The target is a SET domain-containing protein from Ochrophyta.

Target sequence: MSSVIPAESKIDCSKVYVKQSNFSNEETGMFDGAFAAVAFKEGDLIEKGVMRRLPDGFDGNTCPYIFTWSTERPNKTWGMGSGCAPFYNTCKEGTANTRMVRYFDEDRFEIFATRDIAKDEELLHTYISLKWRTCFQELNDIVHQDDSEHKSEES

Starting minibinder: SAEARLNLDLMFELAEVGYTVDWTPKGEHIVYFKDENGKTQKLILDTMSKAQKKELRALIDKARAIPDRGSPAFEAAQKEIDAFLDAVKKAQ

Computed backbone of the complex, before any changes:
């Protein structure tokens, strides 16, 4: 881990690390996830970073690694997040242990713990665009396929 | 809580019908919408009354029921949502 991140830095991902996701299996394939390098308490800042705007006209509906980055309807701008932000995987609404806060006018984001998180726990948030981007159709189906039989979700 | 779940559900239901949504650092739920002048405004859903949230959900369900999201009917349903959110914000 870095020893010190200056307070004025726009990027601090020093408390997050990337390795193969716990959700990798034969059905989902092998892919990376983001993990807690330290324990967090509910409400703690996990990571902060910047959003790099992609060129006008980029079609982000087919690119699962980027974020919607506009308050306009329909979305006109996509962003590539710094640090570990592209590696947080999704889960069903209400079961995530993180949330992303987007500061659209400043091209920056913050990620917060939504509950206490143990060191080495996988970090997850529910993608806002999960239900409407074409690249997420299959993932959305997987995340929601057992709702009628189960009351809890894996993290 | 049931109220926290309702706020989360409303946020994602708004996203399904084309609205930009997000959280505050404290976990409150934000929607961005167009006011009567076409200017983008922000509203925190958590500040709405139970009655206001019920009415909002009915308007969202109306939009969700329209299969052609490019149609004039869908645009009209979105404009009803915008007008409702604008009225709520102006009353604050």
């Amino acid at each position: 881990m870095s020893s010190v991140i200056p307070a004025e830095s726009k990027i601090d991902c020093s408390k997050v690390y990337v390795k193969q996701s716990n959700f990798s299996n034969e059905e989902t394939g092998m892919f990376d996830g983001a993990f807690a390098a330290v324990a967090f308490k509910e409400g703690d800042l996990i990571e902060k970073g910047v959003m790099r705007r992609l060129p006008d006209g980029f079609d982000g509906n087919t690119c699962p690694y980027i974020f919607t980055w506009s308050t306009e309807r329909p979305n006109k701008t996509w962003g590539m997040g710094s640090g570990c932000a592209p590696f947080y995987n999704t889960c069903k609404e209400g079961t995530a242990n993180t949330r992303m806060v987007r500061y659209f006018d400043e091209d920056r984001f913050e990620i917060f713990a939504t509950r206490d998180i143990a060191k080495d726990e996988e970090l997850l948030h529910t993608y806002i665009s999960l239900k409407w981007r074409t690249c997420f159709q299959e993932l959305n189906d997987i995340v929601h396929q057992d709702d009628s039989e189960h009351k809890s979700e894996e993290s | 809580s049931a109220e926290a779940r309702l706020n989360l559900d409303l946020m994602f239901e708004l996203a399904e019908v084309g609205y930009t949504v997000d959280w505050t650092p404290k976990g409150e739920h934000i929607v961005y919408f167009k006011d009567e002048n076409g200017k983008t405004q922000k509203l925190i859903l958590d500040t709405m009354s139970k009655a206001q949230k019920k009415e909002l959900r009915a308007l969202i369900d109306k939009a969700r029921a329209i299969p052609d999201r490019g149609s004039p009917a869908f645009e009209a349903a979105q404009k009803e949502i915008d007008a409702f959110l604008d009225a709520v914000k102006k009353a604050q």

All structures and binding effects described here are computed predictions, not measurements.

## Round 1: Pro25Glu

The Pro25Glu variant is predicted to bind far less strongly than the starting design. In the original binder loop, Pro25 rests against target Val101 and Phe112, and its backbone hydrogen-bonds to target Arg99. With glutamate, the binder cannot be placed reliably. A charge probably suits this hydrophobic patch poorly, and the loop also loses proline's rigidity.

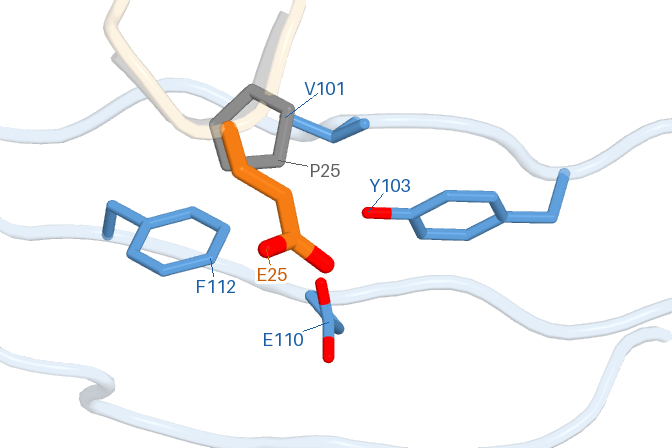
Pro25Glu overlaid on the earlier pose, with the old side chain gray, the new one orange, and target Val101, Tyr103, Glu110 and Phe112 blue. These views use one predicted model apiece and draw its polar contacts as dashes; the discussion ignores those that don't recur across predictions.

## Round 2: Tyr19Phe

Should Tyr19Phe be adopted, we would expect the target to be held about equally tightly. Either ring at this loop position lies against target Arg73, so the hydroxyl appears dispensable. The starting sequence remains the working design.

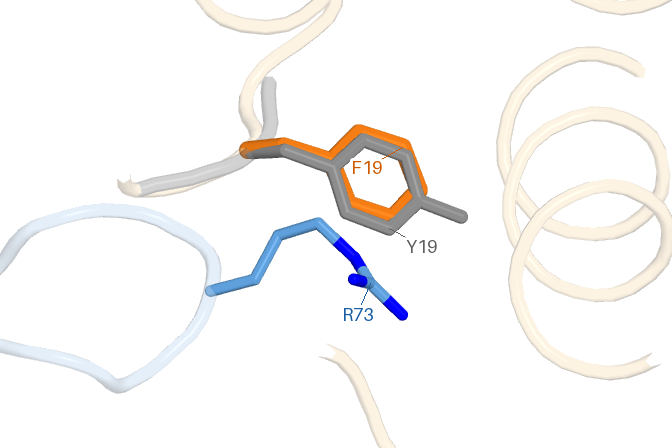
Tyr19Phe beside target Arg73.

## Round 3: Lys26Leu

Computed against the working design, Lys26Leu comes out negative for binding. Lysine and leucine both only graze target Arg99 from this loop, so the contacts do not explain the loss. Lysine stays.

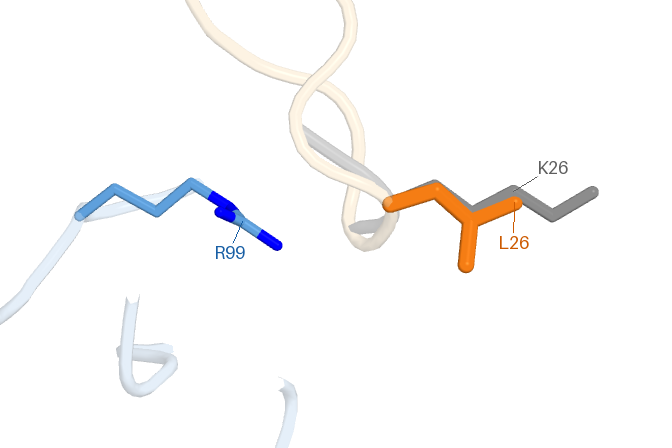
Lys26Leu with target Arg99.

## Round 4: Val21Trp

If Val21Trp were made, predicted binding would be severely compromised. Val21, in the binder's first strand, makes a backbone hydrogen bond to target Arg102 and fits its side chain against target Ile128. The variant yields no trustworthy complex. My reading is that an indole is too large to fit where the two chains come so close, and valine is retained.

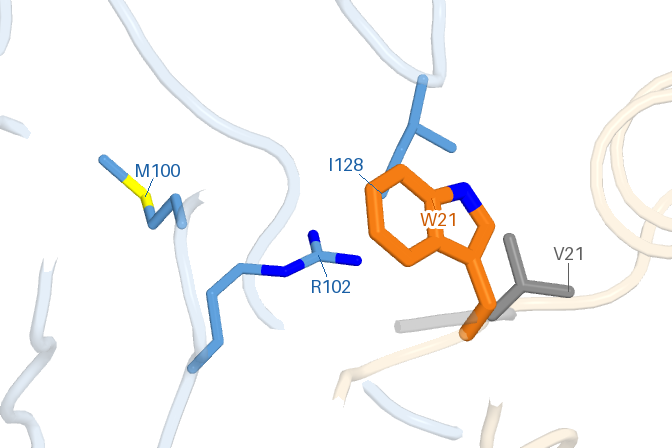
Val21Trp overlaid on the earlier pose, with target Met100, Arg102 and Ile128.

## Round 5: Thr40Leu

In terms of modelled binding, Thr40Leu is a large step backward. Thr40, in the binder's third strand, only brushes target Thr71 and Glu72, yet with leucine the binding mode becomes uncertain. A larger, greasy side chain may sit badly beside this polar loop, though such light contacts hardly account for the size of the effect. The mutation is dropped.

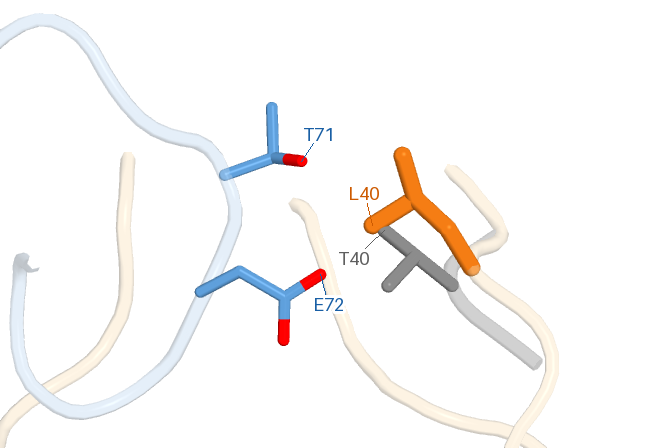
Thr40Leu overlaid on the earlier pose, with target Thr71 and Glu72.

## Round 6: Asp22Asn

It seems from the prediction that the Asp22Asn variant binds more strongly than the working design. Asp22, in the binder's first strand, lies against target Arg102, hydrogen-bonds to its backbone and forms a salt bridge with its side chain. Asparagine gives up the salt bridge but keeps the rest, while binder Glu16 gains a contact with target Trp132.

The charge therefore looks unnecessary. A neutral amide may be cheaper to strip of water next to the target backbone, and the new contact may also contribute. Asp22Asn enters the working design.

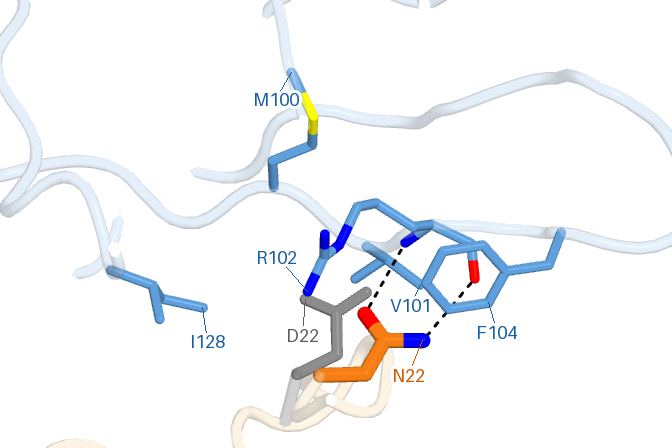
Asp22Asn among target Met100, Val101, Arg102, Phe104 and Ile128.

## Round 7: Glu16Val

Should Glu16Val be adopted, the target is expected to be held much more weakly. Glu16 extends from the binder's first helix to lie against target Trp132, which valine hardly reaches. Binder Phe12 also loses its contact with target Thr126. The shorter reach is a likely cause, perhaps compounded by a beta-branched residue in a helix. Glutamate stays.

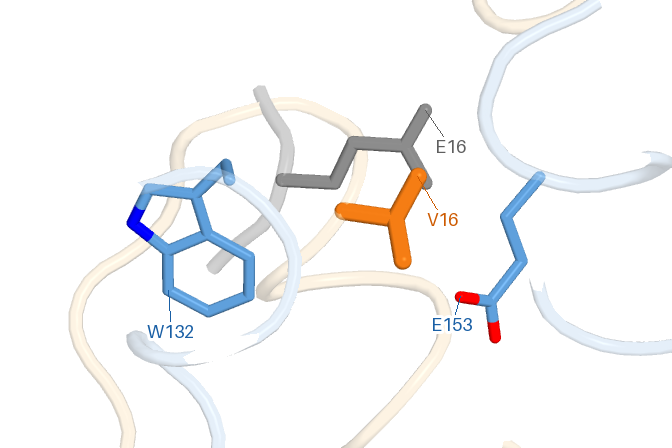
Glu16Val with target Trp132 and Glu153.

## Round 8: Asn22Ala

For Asn22Ala, the computed outcome is strongly negative for binding. Alanine removes the amide of a residue that leans on target Arg102 and hydrogen-bonds to its backbone, and no dependable pose emerges. Since aspartate and asparagine both make that bond, I infer that this strand position needs a hydrogen-bonding side chain. Asparagine is kept.

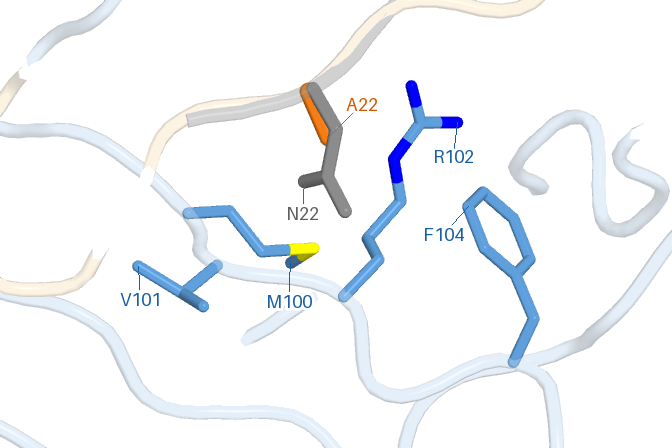
Asn22Ala overlaid on the earlier pose, with target Met100, Val101, Arg102 and Phe104.

## Round 9: Lys34Arg

If Lys34Arg were made, predicted binding would be essentially untouched. Lys34, in the binder's second strand, only skims target Glu72 and Arg73. Arginine settles against Arg73 and hydrogen-bonds to its backbone, but this brings two positive charges together, and binder Glu16 loses its contact with target Trp132. The gains and costs may cancel, and lysine remains.

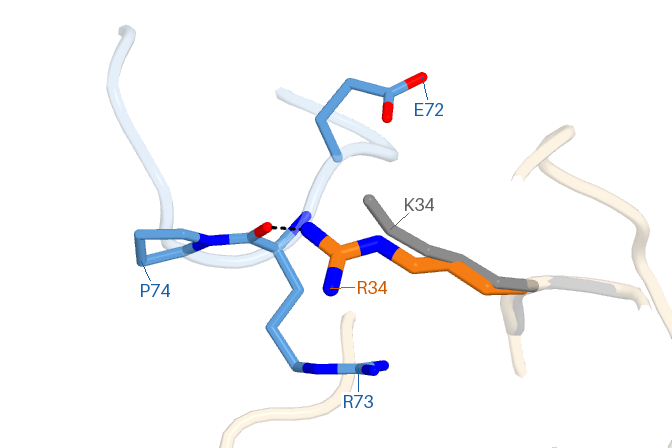
Lys34Arg beside target Glu72, Arg73 and Pro74.

## Round 10: Asp82Phe

For modelled binding, Asp82Phe is a step backward from the working design. Asp82, in the binder's third helix, forms a salt bridge with target Arg73, whereas phenylalanine finds no lasting partner. Target Glu72 also loses a hydrogen bond from binder Thr40, though it gains a contact with binder Lys34. Losing the charge pair is the simplest explanation, and aspartate stays.

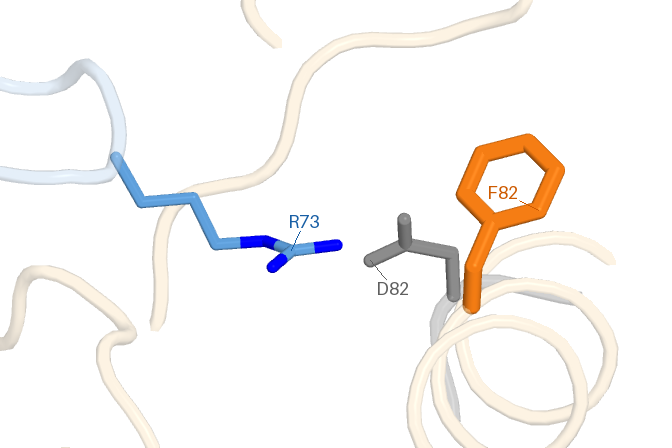
Asp82Phe with target Arg73.

## Round 11: Pro25Leu

The Pro25Leu variant appears, in the prediction, to bind far less strongly than the working design. Leucine preserves the backbone hydrogen bond to target Arg99 and still meets target Val101 and Phe112, although binder Glu16 comes away from target Trp132. Taken with the glutamate result, this suggests that hydrophobicity is not enough: proline's compact shape or its restraint on the loop probably matters. Proline is retained.

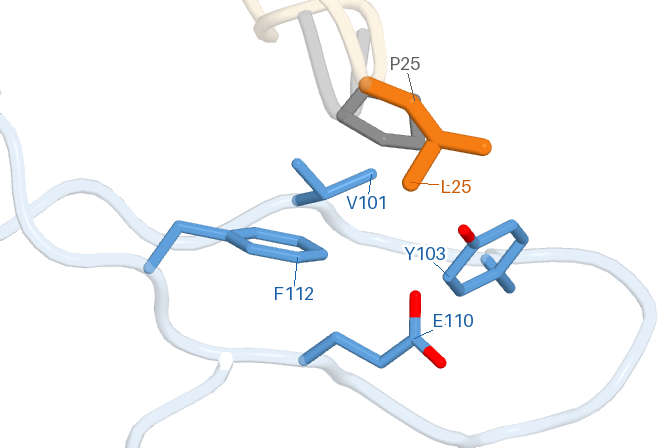
Pro25Leu with target Val101, Tyr103, Glu110 and Phe112.

## Round 12: Gly18Pro

Should Gly18Pro be adopted, the expected grip on the target is much the same. Either residue in this loop makes only glancing contact with target Arg73. Elsewhere, binder Trp23 picks up target Thr126 while binder Glu16 lets go of target Trp132, possibly an even trade. The mutation is not carried forward.

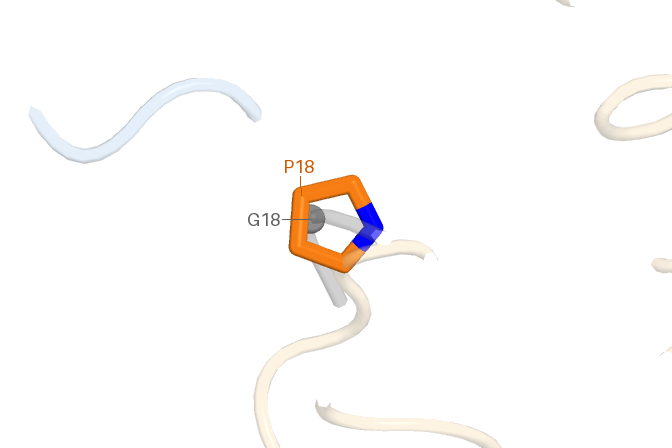
Gly18Pro, with no target residue near enough to draw.

## Round 13: Glu16Ser

Set against the working design, Glu16Ser has a negative computed effect on binding. Serine makes no persistent contact with the target, so the helix loses glutamate's packing against target Trp132. Both shorter replacements at this position fall behind, which points to reach, though neither separates length from charge. Glutamate again stays.

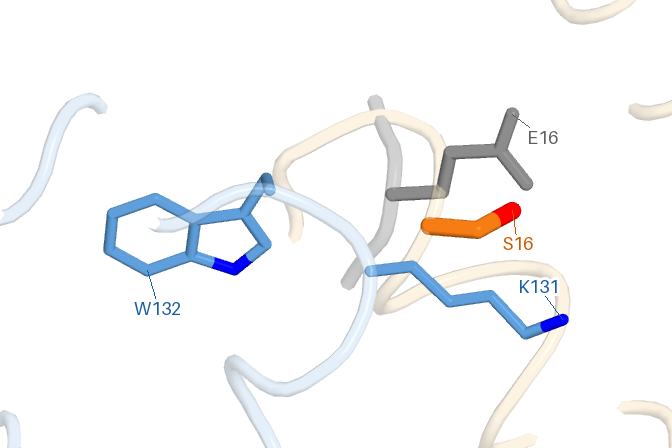
Glu16Ser with target Lys131 and Trp132.

## Round 14: Phe12Gln

If Phe12Gln were made, predicted binding would improve. Phe12, in the binder's first helix, lies against target Thr126 and Ile128; glutamine instead hydrogen-bonds to the backbone of target Tyr127. Other contacts appear as well: binder Trp23 meets target Thr126, binder Lys34 hydrogen-bonds to the backbone of target Arg73, and binder Arg69 rests against target Trp132.

The backbone of this target loop may be better served by a polar partner than by a ring, although the gain could also come from the wider adjustment. Phe12Gln joins Asp22Asn in the working design.

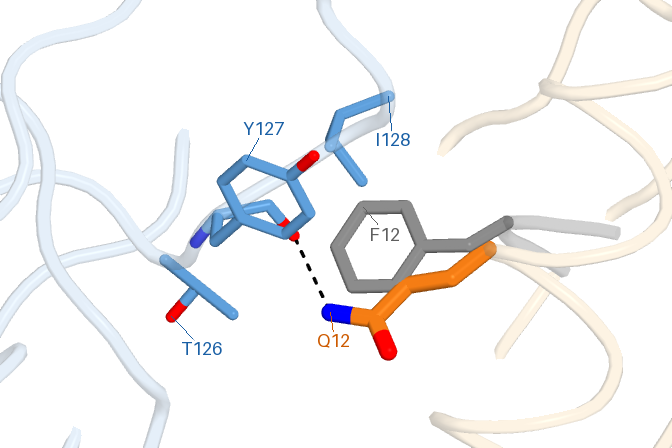
Phe12Gln beside target Thr126, Tyr127 and Ile128.

## Round 15: Lys42Pro

In terms of predicted binding, Lys42Pro is neither a gain nor a loss. Neither residue at this third-strand position stays in contact with the target. Target Trp132 loses its hydrogen bond with the backbone of binder Glu16 and its contact with binder Arg69, apparently at little cost. Lysine is kept.

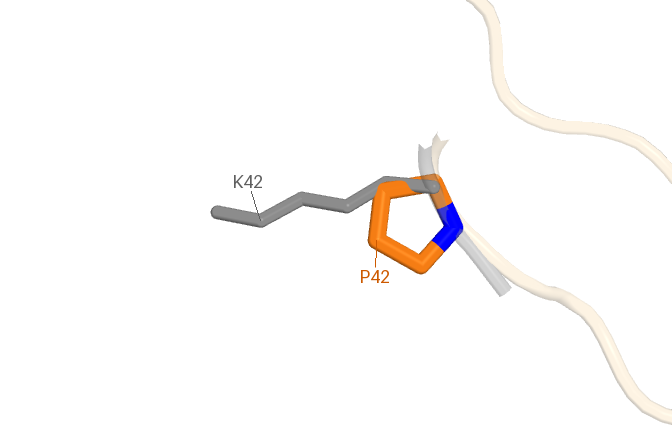
Lys42Pro, with no target residue near enough to draw.

## The resulting design

The best design overall is Phe12Gln/Asp22Asn, which is predicted to bind far better than the start and has a confidently modelled interface.

Final sequence: SAEARLNLDLMQELAEVGYTVNWTPKGEHIVYFKDENGKTQKLILDTMSKAQKKELRALIDKARAIPDRGSPAFEAAQKEIDAFLDAVKKAQ

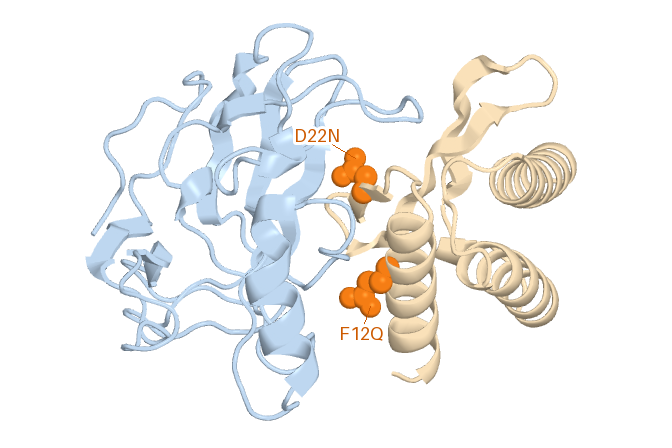
The whole final complex, with the target pale blue, the binder pale orange and the Phe12Gln/Asp22Asn side chains as orange spheres.

## What the target wants from a binder

The predictions favor a binder strand and loop fitted closely against the target strand running from Arg99 to Tyr103. On the binder, that means a compact valine at 21, a hydrogen-bonding side chain at 22, preferably neutral asparagine, and proline at 25 against target Val101 and Phe112. Binder Leu8, Thr20, Trp23, Tyr32 and Gln78 also line the modelled interface, but their preferences are untested.

In the binder's first helix, the predictions favor glutamine at 12, to meet the backbone of target Tyr127, and glutamate at 16, to reach target Lys131 and Trp132. Around the target loop from Thr71 to Arg73, they favor the small, polar Thr40 and the acidic Asp82 on the binder, and accept either tyrosine or phenylalanine at 19.

They argue against great bulk at binder position 21, removing the polar group at 22, shortening the side chain at 16, replacing Pro25 with glutamate or leucine, and the hydrophobic substitutions tried at 26, 40 and 82. Arginine at 34 and proline at 18 or 42 are tolerated but bring no predicted gain.